An arginine stands out on the target, the transcriptional regulator WhiB from Knoellia: it places a positive charge amid the hydrophobic side chains facing an 80-residue minibinder. All structures and changes in binding described here are predicted, not measured.

Target sequence: MSRRRKVGDAASQRIYGEFADGIRFRNPELRRRLLGILWRLRGSCVQHDVRLWFTERTKPSHRVLAMCRGCPVRGLCLASSIAYAEEFGVWGGYTAPQREAMILTARQGVPVDHIVTSVLSHEEDRRAAAS

Starting binder: MSAKGRRLIELFRDFVEGKIDLKVFKHEFYRLSYSNFPKKLAKIKTKKEVIEAILSYLKRYFPDFEEEIEEVEKLARKSQ

That arginine is R40. The binder's second helix runs past it, from target L41 to F54 and F88, while its first helix meets target R14, Y16 and Y84. Each candidate is made from, and compared with, the best design so far, called the working design.

## Candidate 1: Y34Q and E71K

Should I expect Y34Q with E71K to leave binding intact, or change it?

Result: Predicted binding changes for the worse. Binder Y34, on helix 2, rests against target F54 and F88, whereas E71, on helix 4, has no lasting contact. The candidate cannot be placed reliably on the target. Losing the ring is the likelier cause, though the substitutions are not separated.

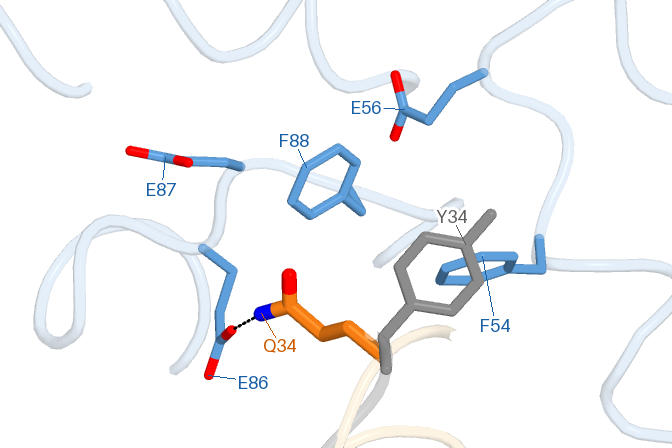
Y34Q near target F54 and F88, with the old side chain gray, the new one orange and target residues blue. Here and below, any dashes link polar atoms that lie close in one sampled model; the description keeps to bonds found in a majority of the models.

## Candidate 2: R31L and Y34F

Would R31L with Y34F be a step backward?

Result: Yes, predicted binding worsens greatly. Binder R31, on helix 2, lies against target V50, F54 and W91. Leucine shortens that side chain, phenylalanine removes the hydroxyl of binder Y34, and no dependable arrangement emerges. Either change could be responsible.

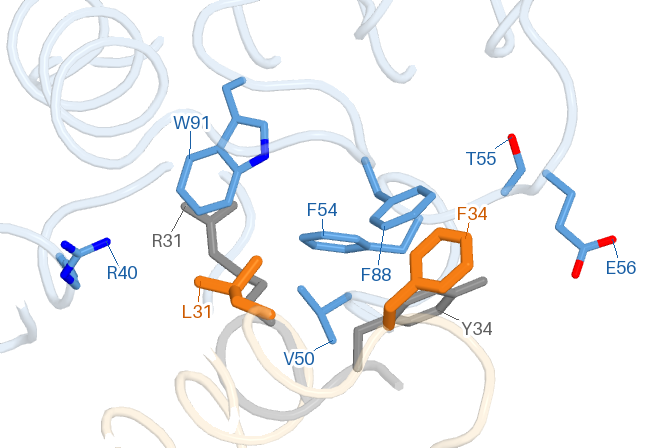
R31L and Y34F near target V50, F54, F88 and W91.

## Candidate 3: A3V and A42L

Is binding preserved with A3V and A42L?

Result: Preserved and improved, in the prediction. Binder position 3, on helix 1, only grazes target E18 before and after. Loop position 42 goes from no stable contact to resting against target R51, suggesting that leucine's reach helps, although valine may contribute. Both substitutions enter the working design.

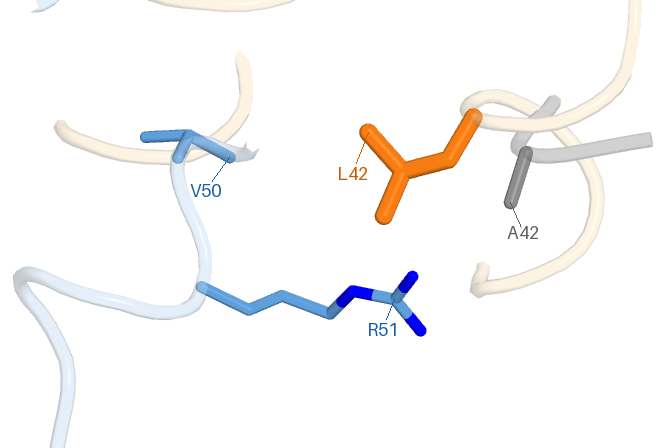
A42L near target V50 and R51.

## Candidate 4: R7Y and Y34L

Which word fits binding with R7Y and Y34L: stronger or weaker?

Result: Much weaker, as modelled. Binder R7, on helix 1, touches target Y16 and Y84 and forms a salt bridge with E86. Tyrosine cannot supply that charge, and Y34L removes the ring beside target F54 and F88. The candidate's placement is uncertain, and the blame cannot be divided.

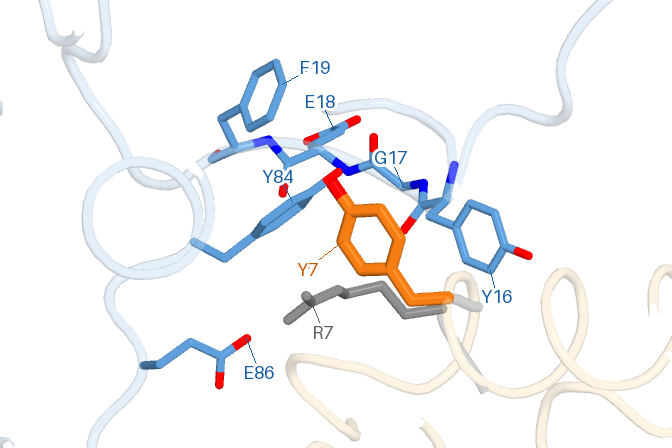
R7Y, overlaid on the earlier design's pose, near target Y16, Y84 and E86.

## Candidate 5: E10D

Is the effect of E10D on affinity positive, negative, or null?

Result: About null, as computed. On binder helix 1, the shorter aspartate keeps glutamate's charge and its contact with target Y16, which may explain the tolerance. The working design retains E10.

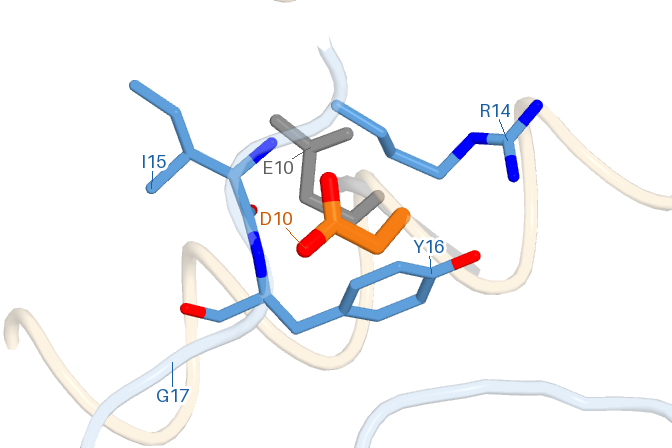
E10D near target R14 and Y16.

## Candidate 6: R31M

Can you help me understand how R31M affects recognition of the target?

Result: Predicted recognition suffers badly. Methionine removes a positive charge close to target R40, which might seem helpful, yet the binder no longer settles convincingly. Arginine's long reach and flat, polar tip may matter more against target V50, F54 and W91 than the repulsion does.

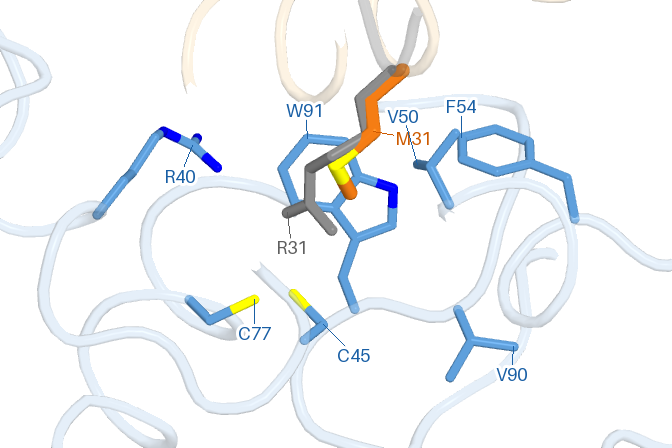
R31M near target R40, V50, F54 and W91.

## Candidate 7: R31F

Should I expect R31F to leave binding intact, or change it?

Result: Expect a large change for the worse. A ring might seem suited to target F54 and W91, but no trustworthy placement results. Together with R31M, this suggests that hydrophobicity alone cannot replace the binder's arginine.

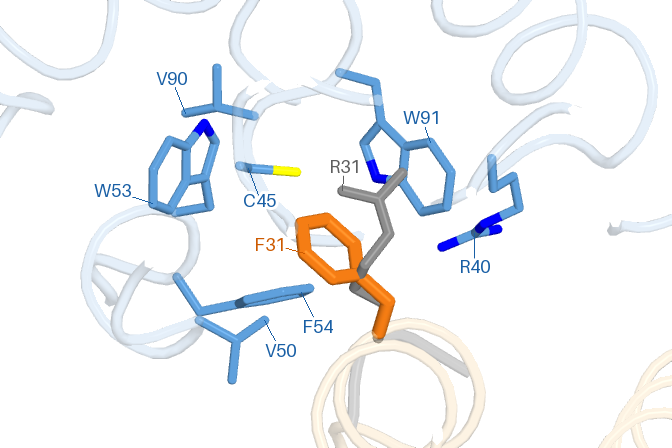
R31F near target V50, F54 and W91.

## Candidate 8: P38G

Would P38G be a step backward for this binder?

Result: No, the prediction is more like standing still. Neither rigid proline nor flexible glycine at this loop position holds a target contact. The binder shifts and its E10 leaves target Y16, at no evident cost. The working design keeps P38.

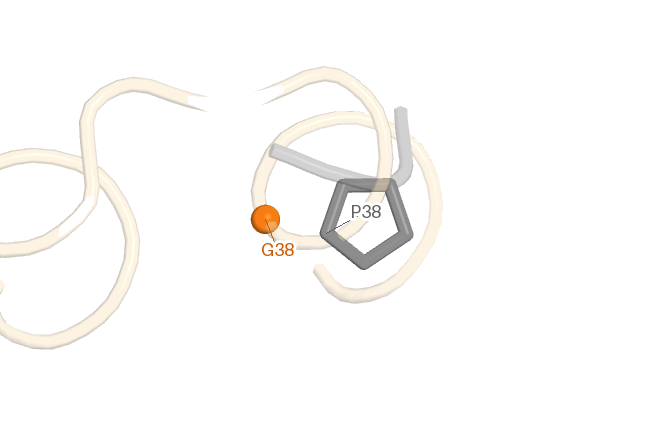
P38G, with no target residue close enough to draw.

## Candidate 9: L42Q

Is binding preserved in the L42Q candidate?

Result: No, predicted binding is reduced. The binder's loop trades leucine's packing against target R51 for a hydrogen bond to the same residue. Arginine has a nonpolar stem, and covering it may be worth more than a hydrogen bond that competes with water. L42 stays.

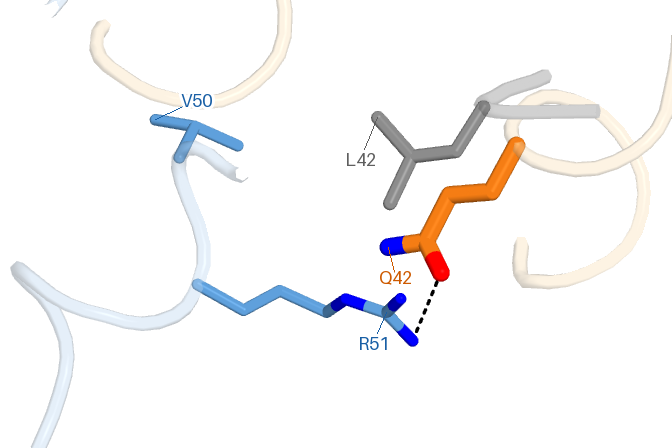
L42Q near target V50 and R51.

## Candidate 10: H27L

Pick the word for binding with H27L: stronger or weaker?

Result: Far weaker, by prediction. Binder H27, on helix 2, nestles against target C45, V46 and V50. With leucine, the complex has no well-defined arrangement. Despite these nonpolar neighbours, the spot seems to need histidine's flat shape or its polarity.

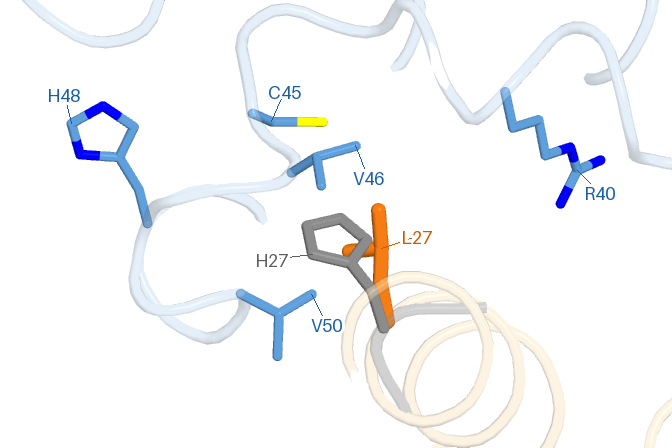
H27L near target C45, V46 and V50.

## Candidate 11: R77K

Is the effect of R77K on affinity positive, negative, or null?

Result: The computed effect is essentially null. Both residues are positive, and neither engages the target from binder helix 4. The binder shifts, its S35 meeting target F88 as its E10 leaves target Y16. The substitution is not kept.

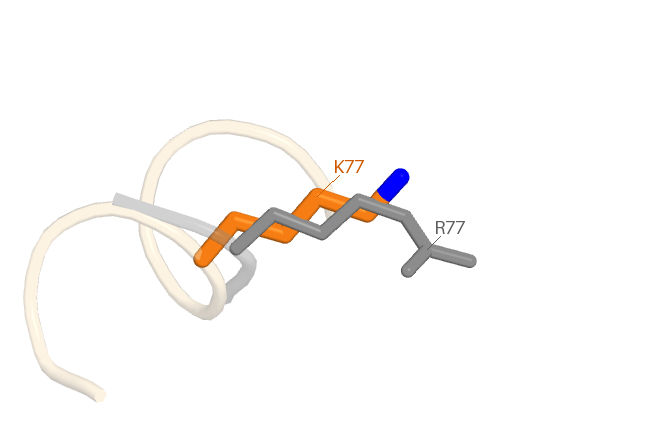
R77K, with no target residue near enough to show.

## Candidate 12: V24F

Could you explain what V24F does to recognition of the target?

Result: Predicted recognition improves. On binder helix 2, valine reaches only target L41, while phenylalanine also touches I37, R40 and V46. The larger ring probably covers this mostly hydrophobic patch more fully. F24 joins the working design.

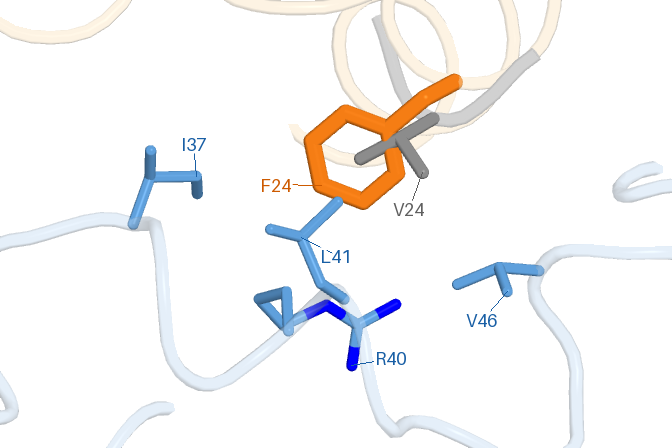
V24F near target I37, R40, L41 and V46.

## Candidate 13: H27K

Should I expect H27K to leave binding intact, or change it?

Result: Expect a change for the worse. Binder H27 now hydrogen-bonds to the backbone of target H48 as well as touching C45, V46 and V50. Lysine bonds to the backbones of V46 and H48 but gives up the packing, and binder K23 loses target Q47. Those bonds may explain why lysine costs less than leucine, without replacing the ring.

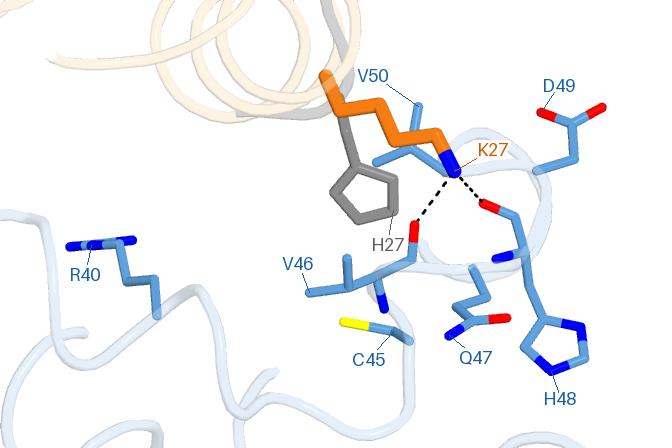
H27K near target C45, V46, H48 and V50.

## Candidate 14: E28Q

Would E28Q be a step backward?

Result: No, a predicted step forward. Binder E28, on helix 2, forms a salt bridge with target R40; glutamine loses it but stays against that arginine. Binder R31 also ceases to sit close to R40's like charge, so reduced repulsion may outweigh the lost bridge. Q28 is carried forward.

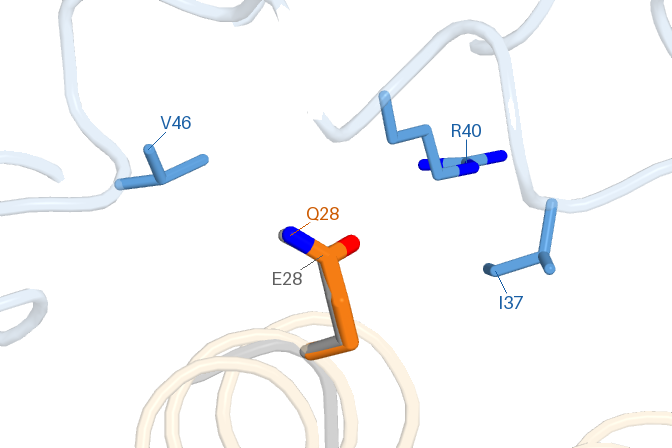
E28Q near target I37, R40 and V46.

## Candidate 15: K78E

Is binding preserved in the K78E candidate?

Result: Yes, predicted binding is essentially preserved. The charge reverses on binder helix 4, where neither side chain makes a persistent target contact, probably explaining the indifference. K78 remains.

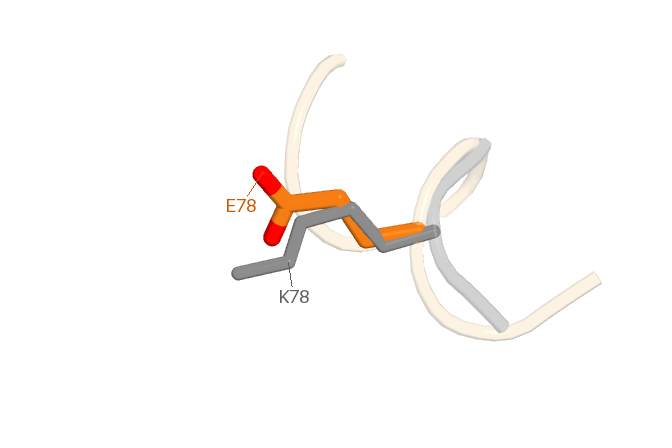
K78E, with no target residue within drawing distance.

## Candidate 16: Y34N

Which word fits binding with Y34N: stronger or weaker?

Result: Weaker, as modelled. Binder Y34 lies against target F54, E56 and F88 and hydrogen-bonds to E56. Asparagine keeps only the F88 contact, apparently too small to span the patch. Y34 stays.

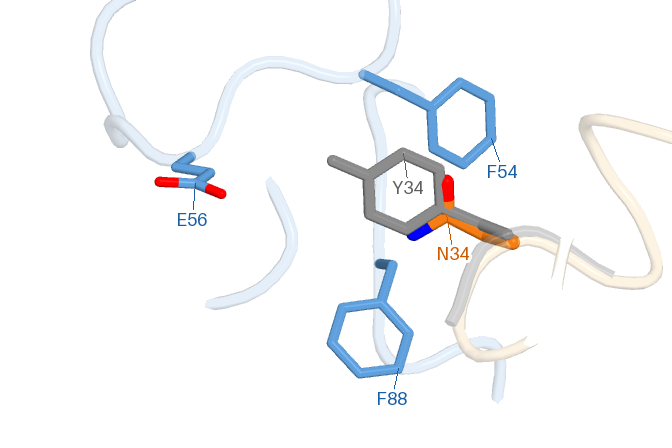
Y34N near target F54, E56 and F88.

## What this target wants

The best design carries A3V, V24F, E28Q and A42L. It is predicted to bind far better than the start, with a confidently modelled interface.

Final binder: MSVKGRRLIELFRDFVEGKIDLKFFKHQFYRLSYSNFPKKLLKIKTKKEVIEAILSYLKRYFPDFEEEIEEVEKLARKSQ

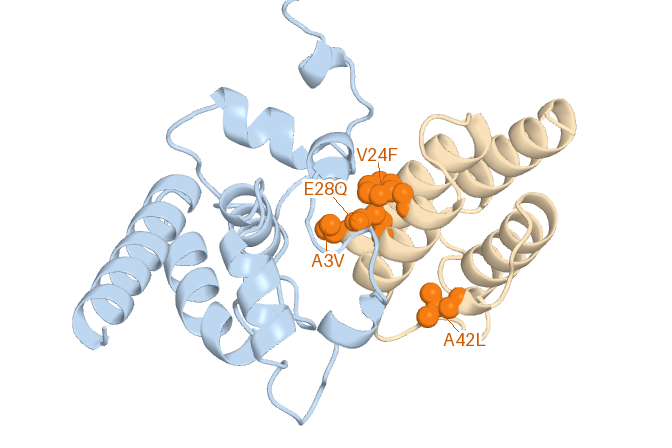
The final complex, with the target pale blue, the binder pale orange and side chains that differ from the start as orange spheres.

The predictions favor an interface carried by binder helix 2. They prefer a large hydrophobic ring at position 24 for target I37, L41 and V46, histidine at 27 for target C45, V46 and V50, and neutral glutamine over glutamate at 28 beside target R40. Position 31 calls for arginine, which in the final design lies against target V50, F54 and W91 and hydrogen-bonds to the V90 backbone. Tyrosine at 34 offers a ring to target F54 and F88 and a hydrogen bond to E56.

Around this core, the predictions favor leucine over glutamine at binder position 42, against target R51. Helix 1 supplies complementary charges, with binder R7 pairing with target E86 and binder E10, D14 and E17 with target R14, though no candidate isolates the value of these bridges.

The changes to avoid are hydrophobic replacements for binder R31, leucine or lysine in place of H27, and small polar residues in place of Y34. Substitutions away from the interface, at binder positions 38, 77 and 78, bring no predicted gain.